# Mutational analysis of an antibody Fv against Protein S100

The target is Protein S100 from Amniota, a member of a family of small EF-hand calcium-binding proteins. The site comprises two loops and their flanking helices and is rich in charged and polar side chains.

Target sequence: MSHPTETERCIESLIAVFQRYAGRNRKNNTLSKTEFLAFMNTELAAFTKNQKDPGVLDRMMKKLDLNCDGQLDFQEFLNLIGGLAVACHESFLSAPQKHI

Starting Fv: VH: QVQLQQSDAELVKPGASVKISCKASGYTFTNYATHWAKQKPEQGLEWIGYIWVGRDTIKYNEKFKGKATLTADKSSSTAYMQLNSLTSEDSAVYFCKRGAGNHWGQGTTLTVSS VL: DIQMTQSPASLSVSVGETVTITCRASENIDEGLAWYQQKQGKSPQLLVYAADLLEDGVPSRFSGSGSGTQYSLKINSLQSEDFGSYYCQHSYGGTRTFGGGTRLEIK

The two are predicted to dock like this:
């Protein structure tokens, strides 16, 4: 009867967040464009507000949506999270300015 | 450069089968679905289905179940569409398309001649 | 199956005019809609996906809009190279259906 590790908790949290926002397309368990934007503006609001480019969310959607259907599956969602994690890590290593 | 190169035009007899290829280059083939569409002369487009090797997923338009079979060869980065029991209604140009972006094959003309 | 009703079937307009093409889905497709342009004898070309996201390299005179069951493609200040056929396609629910198409002719 072990408690989940910290990494396991992070994974469980990512699954839970995805499922919370992927409410309208239950059969495919995917995020619509509208749900993706809601996720970004709510869960990553601080990161989103730090972007200078008003089109950044649209370009992120274009890059992430590998089947061009206006939906993101869980794997595509994780690609987003991985990309953001890498960007935050690189910013931490390369400059004194604090981000995320 | 992302490219999709389709096989040459085919002239076949009714009742036969044909296999059209779509060779991908310039990207990681398994990361994207490959879609197929049909266009009869001077007519609109019909979606046939897609195959996505990296997601182990194949989807068909119900109209084409039993008519079309989608396969792929990961080692050659090539998607295939087999059309069975050909009739004159199958005479068309067939396109492949990568699931993301504006990347189409050049089209393969199939003529089914009785 | 989700049916796509595209209108008009054909349209004759002059260079410089503004054109709107519409698609209606038989049920909510949640902005899972793309627009394609096709020139005679060529492969289709993606203009817009996810209802309003313009594909790279597409001129800004093209724009998509809509939600739910009603969607539009707008072409401002029509150019001679815009002649051809236009198709919408839904992508909701993991399948795709094209609209019937619109032939755009230069008057």
């Amino acid at each position: 009867m072990s408690h989940p590790t910290e990494t396991e908790r992070c994974i469980e949290s990512l699954i839970a967040v995805f499922q919370r926002y992927a409410g309208r397309n239950r059969k495919n368990n995917t995020l619509s464009k509208t749900e993706f934007l809601a996720f970004m503006n709510t869960e990553l609001a601080a990161f989103t507000k730090n972007q200078k480019d008003p089109g950044v969310l649209d370009r992120m959607m274009k890059k992430l949506d590998l089947n061009c259907d206006g939906q993101l599956d869980f794997q595509e969602f994780l690609n987003l999270i991985g990309g953001l994690a890498v960007a935050c890590h690189e910013s931490f290593l390369s400059a004194p300015q604090k981000h995320i | 450069q992302v490219q999709l190169q389709q096989s040459d035009a085919e002239l076949v007899k009714p009742g036969a089968s044909v296999k059209i290829s779509c060779k991908a280059s310039g990207y990681t083939f398994t990361n994207y679905a490959t879609h197929w569409a049909k266009q009869k002369p001077e007519q609109g487009l019909e979606w046939i289905g897609y195959i996505w090797v990296g997601r182990d997923t194949i989807k068909y338009n119900e109209k084409f179940k039993g008519k079309a079979t989608l396969t792929a060869d990961k080692s050659s980065s090539t998607a295939y569409m087999q059309l069975n029991s050909l009739t004159s209604e199958d005479s068309a140009v067939y396109f492949c398309k990568r699931g993301a972006g504006n990347h189409w094959g050049q089209g393969t003309t199939l003529t089914v001649s009785s | 199956d989700i049916q796509m009703t595209q209108s008009p079937a054909s349209l004759s307009v002059s260079v410089g005019e503004t054109v709107t093409i519409t698609c209606r889905a038989s049920e909510n497709i949640d902005e899972g809609l793309a627009w394609y342009q096709q020139k005679q004898g060529k492969s289709p070309q993606l203009l817009v996906y996810a209802a309003d996201l313009l594909e790279d390299g597409v001129p800004s005179r093209f724009s998509g809009s809509g939600s739910g069951t009603q969607y539009s493609l707008k072409i401002n200040s029509l150019q001679s190279e815009d002649f051809g056929s236009y198709y919408c396609q839904h992508s909701y629910g993991g399948t795709r259906t094209f609209g019937g198409g619109t032939r755009l002719e230069i008057k």

Numbering is sequential along each chain. Binder residues are labelled HC (heavy chain) or LC (light chain), and unlabelled residues belong to the target. All structures and outcomes are computed, with none confirmed by experiment. Each variant is built on and compared with the baseline, the best design up to that point.

## 1. HC Y32L, LC D30L and LC L53F

The HC Y32L, LC D30L, LC L53F variant shows greatly reduced predicted binding. In the baseline, HC Y32 rests on L66, LC D30 hydrogen-bonds to S32, and LC L53 lies against K33, D58, M61 and K62. The variant cannot be placed reliably, and no single mutation can be blamed.

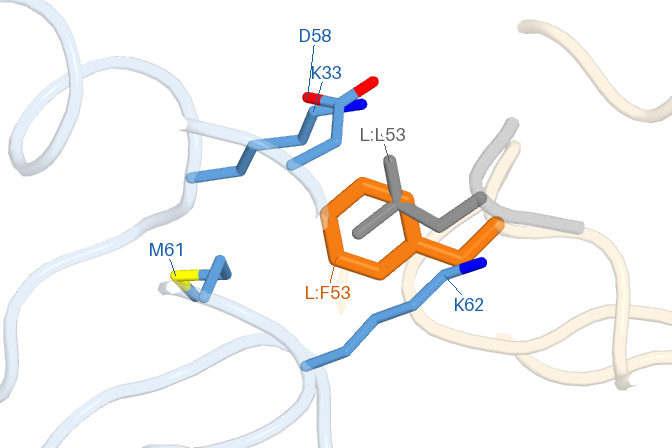
LC L53F beside K33, D58, M61 and K62, with the old side chain gray, the new one orange and target residues blue. Only one of the repeated predictions is pictured each time, with dashes for its possible hydrogen bonds; only those that persist from model to model count as bonds in the text.

## 2. HC A100R

With HC A100R, the Fv is expected to bind better. Alanine in this CDR-H3 position touches only L66. Arginine keeps their backbone hydrogen bond, extends along K63 and C68, and hydrogen-bonds to the K62 backbone. Its reach probably outweighs the loss of the backbone bond between HC G99 and C68. This variant becomes the baseline.

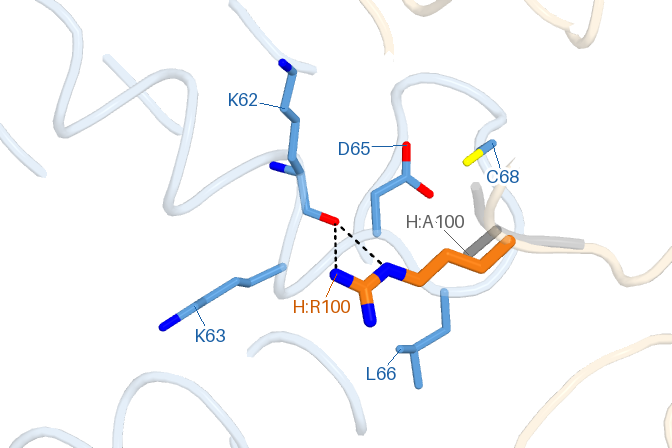
HC A100R with K62, K63, D65, L66 and C68.

## 3. HC R55K, HC G99A and HC R100N

Together, HC R55K, HC G99A and HC R100N are predicted to weaken binding sharply. HC R55 in CDR-H2 normally engages D73 and Q75, while HC G99 grazes the L66–C68 stretch. No dependable pose emerges. Replacing both arginines plausibly costs reach and hydrogen bonds, but the effects are not separated.

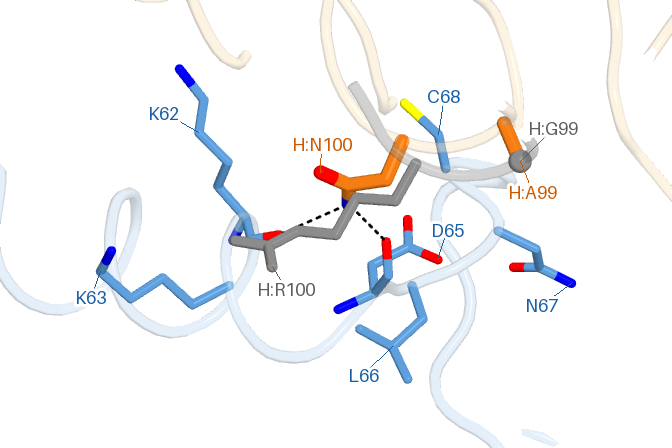
HC R100N and HC G99A with K62, K63 and D65–C68.

## 4. HC G99R

Against the baseline, HC G99R is predicted to make a much poorer binder. Glycine only skims L66, N67 and C68, and the arginine variant has no well-defined placement. There may be little room for a side chain this close to the target loop.

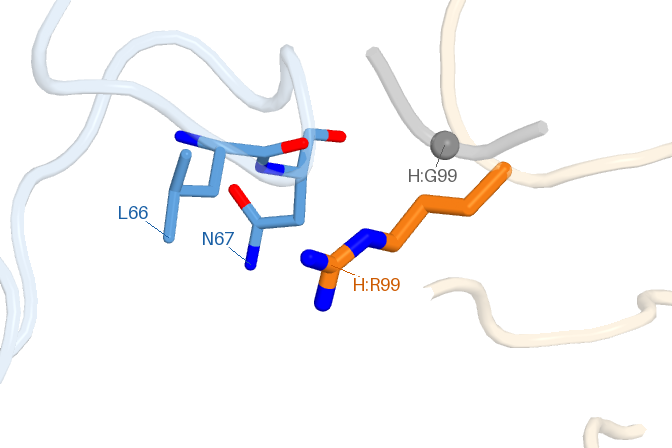
HC G99R with L66 and N67.

## 5. HC H35T, HC Y50S and LC Y92T

For HC H35T, HC Y50S and LC Y92T combined, predicted binding falls below the baseline. Beforehand, HC H35 hydrogen-bonds to N67, HC Y50 brushes the same residue, and LC Y92 leans on R26. The smaller replacements may fall short of these partners, although the pose is too uncertain to tell.

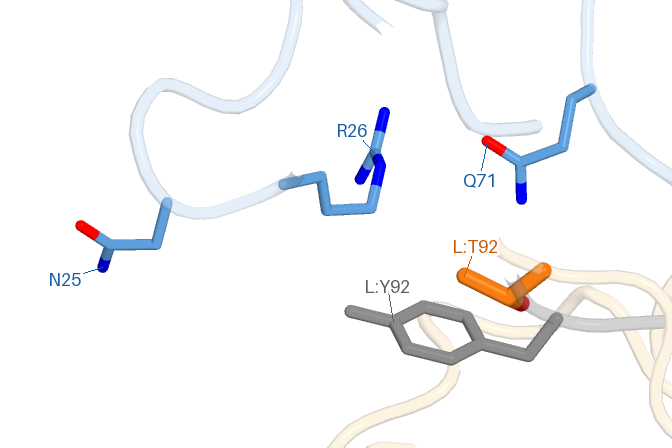
LC Y92T with N25, R26 and Q71.

## 6. HC G99I

The model suggests that HC G99I lowers affinity. Isoleucine fits against N67 and C68, and hydrogen bonds appear from HC R100 to D65 and from LC D30 to Q71. However, HC Y32 leaves L66, HC H35 releases N67, and HC R55 loses its salt bridge to D73. Bulk here again seems disruptive.

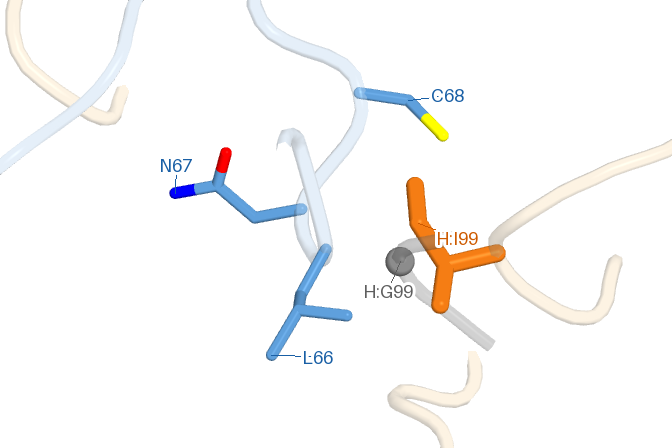
HC G99I with L66, N67 and C68.

## 7. HC A33H, LC D30Y and LC S91D

The HC A33H, LC D30Y, LC S91D variant shows far weaker computed binding and no trustworthy pose. In the baseline, HC A33 sits at the edge of N67, LC D30 pairs with R26, and LC S91 hydrogen-bonds to the D69 backbone. Crowding, a lost salt bridge or repulsion from D69 could each contribute.

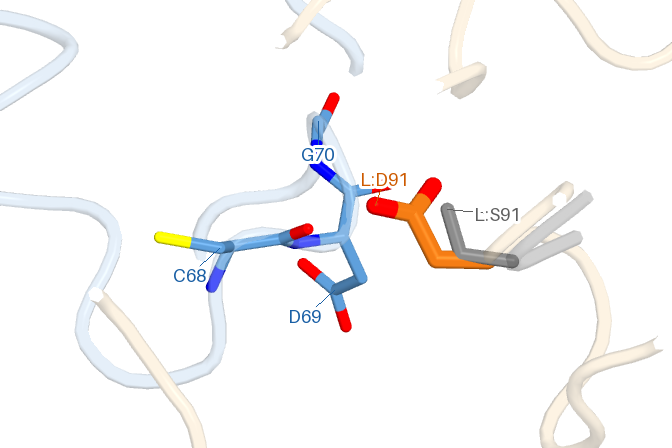
LC S91D with C68, D69 and G70, the variant overlaid on the earlier design's pose.

## 8. LC R96L

If LC R96L is introduced, the Fv is expected to bind far worse. This CDR-L3 arginine donates a hydrogen bond to the N67 backbone, which a leucine side chain cannot do. The variant's position is unresolved, consistent with the loss of a polar anchor.

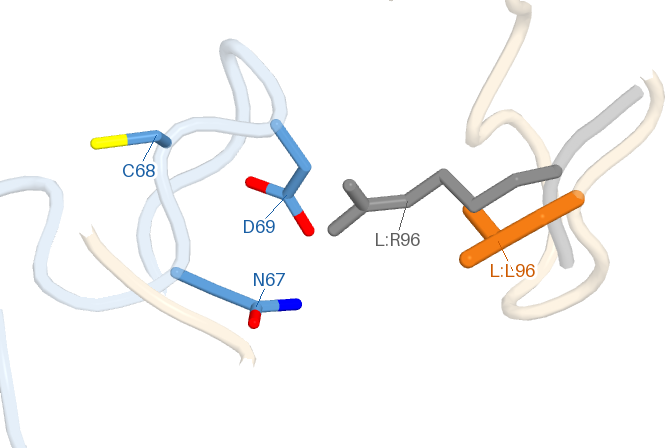
LC R96L with N67, C68 and D69.

## 9. HC Y32F

HC Y32F is predicted to leave binding about the same. Either ring in this CDR-H1 position rests on L66, so the hydroxyl appears dispensable. Elsewhere, LC Y49 gains a hydrogen bond to the M61 backbone while HC R100 loses its bond to K62. The baseline is retained.

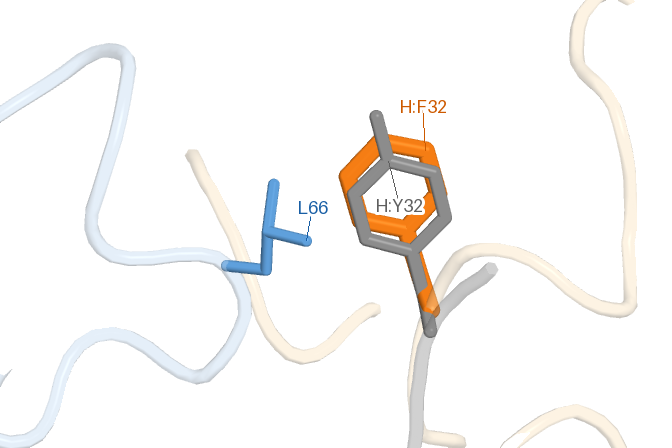
HC Y32F with L66.

## 10. LC S91L

Relative to the baseline, LC S91L is predicted to yield a much weaker binder. Serine nestles against D69 and hydrogen-bonds to its backbone. Leucine is larger and has no hydroxyl, which may explain why no convincing complex is obtained.

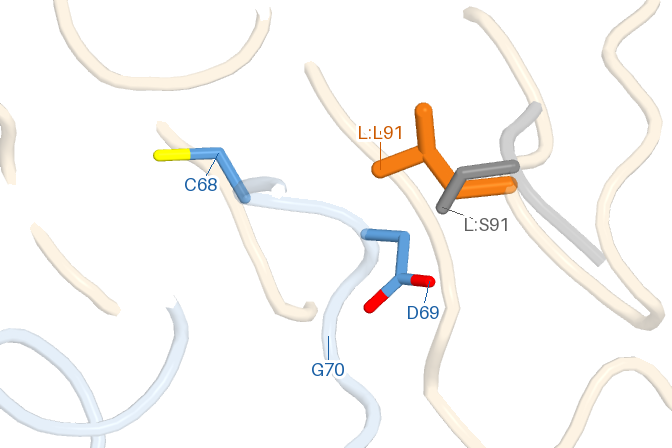
LC S91L with C68, D69 and G70.

## 11. LC L53D

For LC L53D, predicted binding trails the baseline. Aspartate in this CDR-L2 position forms a salt bridge with K62 but gives up leucine's contacts with K33, D58 and M61. Backbone hydrogen bonds from LC A50, LC L54 and HC R100 also disappear. A charge pair seems a poor substitute for covering this helical surface.

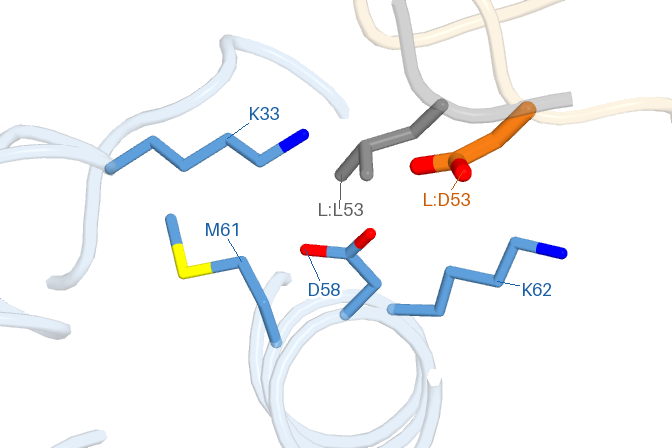
LC L53D with K33, D58, M61 and K62.

## 12. LC L53W

Modelling indicates that LC L53W raises affinity. Like leucine, tryptophan lies on K33, M61 and K62, and its broad ring probably covers methionine and the lysines' hydrocarbon stems more fully. Direct contact with D58 lapses, as does the salt bridge from LC D56 to K62. Meanwhile, HC R55 settles against D73, HC R100 bonds to the D65 backbone, and LC D30 bonds to S32. This variant becomes the baseline.

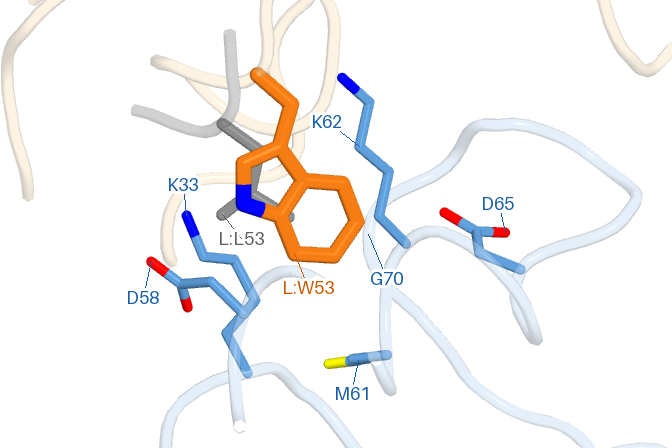
LC L53W with K33, D58, M61, K62, D65 and G70.

## 13. HC Y32F

On the updated baseline, the HC Y32F variant shows essentially unchanged predicted binding. Phenylalanine preserves tyrosine's contact with L66, again suggesting that the ring suffices. The mutation is not adopted at this step.

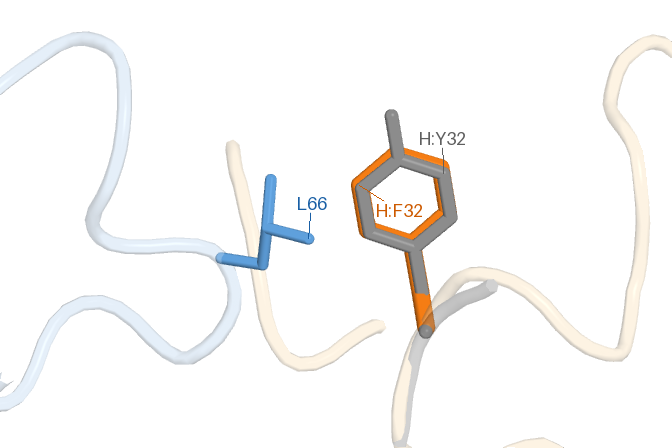
HC Y32F beside L66.

## 14. HC Y32E, HC G99A and LC D30Q

With HC Y32E, HC G99A and LC D30Q, the Fv is expected to bind worse. Glutamate abandons L66, alanine presses on N67, and LC Q30 exchanges the S32 hydrogen bond for a backbone bond to Q71. HC R100 also withdraws from K63, and HC R55 loses its close fit against D73. Uncovering hydrophobic L66 is one plausible cause among several.

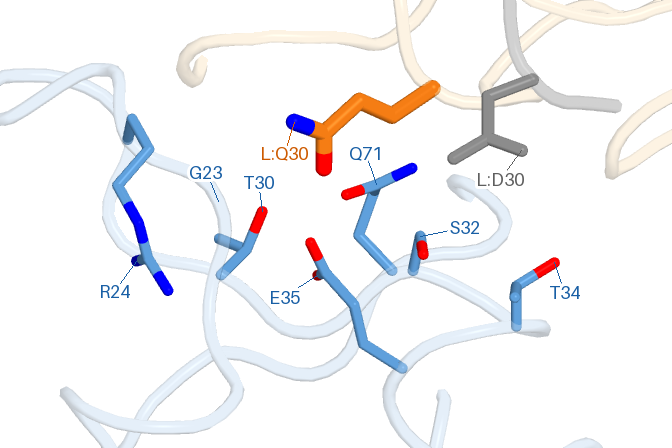
LC D30Q with nearby residues including R24, S32, T34 and Q71.

## 15. HC Y32F, HC K59H and LC Y92W

In combination, HC Y32F, HC K59H and LC Y92W are predicted to strengthen binding. HC F32 stays on L66, and neither residue at HC 59 holds a lasting target contact. Where LC Y92 only brushes N25, tryptophan spreads across N25, S32 and Q71. LC S91 gains a backbone bond to Q71, though LC D52 nears the like-charged D58. The larger ring is the likeliest contributor, but it is not tested alone. All three mutations enter the baseline.

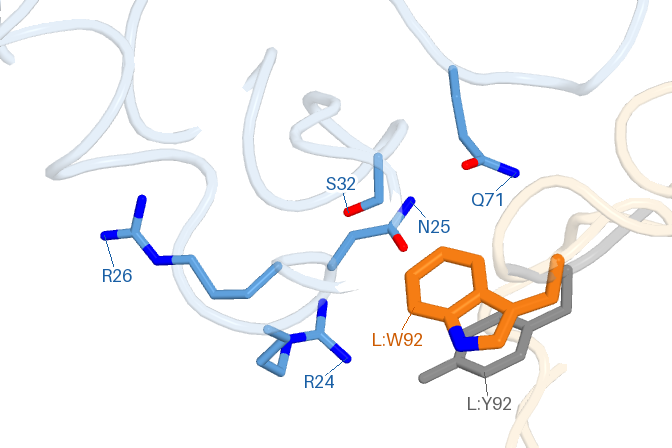
LC Y92W with R24, N25, R26, S32 and Q71.

## 16. HC G101D

Compared with the baseline, HC G101D is predicted to give a far poorer binder. Glycine makes only glancing contact with C68, and the aspartate variant cannot be positioned with confidence. That contact explains little, but a distorted CDR-H3 or repulsion from the acidic target loop is possible.

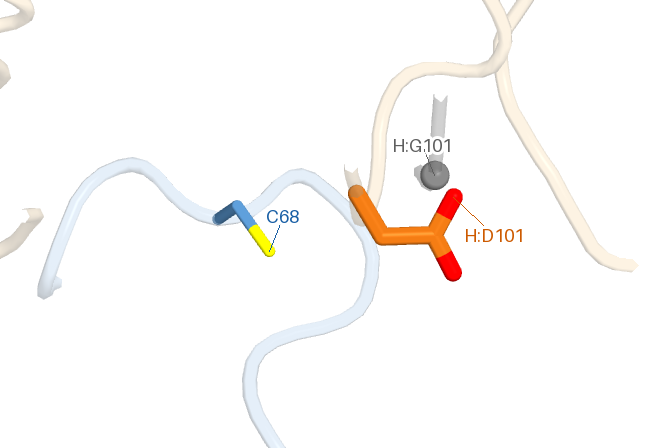
HC G101D with C68.

## Final design and target preferences

The best design is variant 15, which carries HC Y32F, HC K59H, HC A100R, LC L53W and LC Y92W. Its predicted binding is far better than that of the starting Fv, and its modelled interface is moderately confident.

Final Fv: VH: QVQLQQSDAELVKPGASVKISCKASGYTFTNFATHWAKQKPEQGLEWIGYIWVGRDTIHYNEKFKGKATLTADKSSSTAYMQLNSLTSEDSAVYFCKRGRGNHWGQGTTLTVSS VL: DIQMTQSPASLSVSVGETVTITCRASENIDEGLAWYQQKQGKSPQLLVYAADWLEDGVPSRFSGSGSGTQYSLKINSLQSEDFGSYYCQHSWGGTRTFGGGTRLEIK

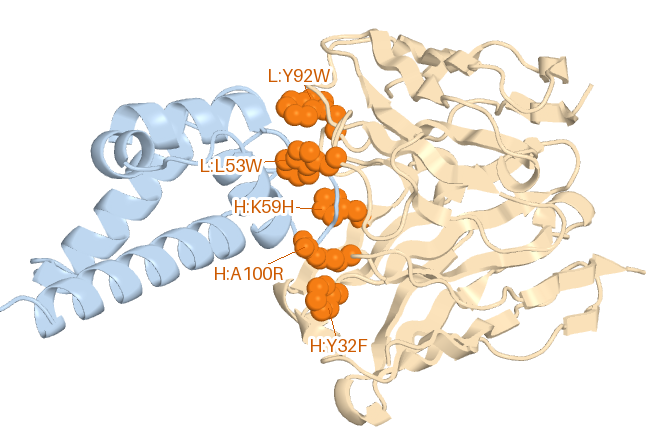
The final complex, with the target pale blue, the binder pale orange and side chains that differ from the start as orange spheres.

The predictions favor a binder that satisfies the backbone from K62 to D69. Arginine at HC 100 reaches the backbone of K62, K63 and D65, arginine at LC 96 holds that of N67, and a small serine at LC 91 meets D69. HC H35 and HC W52 also contact N67, and HC R55 pairs with D73 and E76, although their individual importance is untested.

Aromatic rings suit the surrounding surfaces. Tryptophan is favored at LC 53, over K33, M61 and K62, and probably at LC 92, over N25, S32 and Q71. Tyrosine and phenylalanine serve equally at HC 32, against L66. Acidic LC D30, LC E31 and LC D52 complement R24 and K33 in the final model.

The predictions disfavor bulk in place of glycine at HC 99, aspartate at HC 101 or LC 53, and leucine in place of the hydrogen-bond donors at LC 91 and LC 96.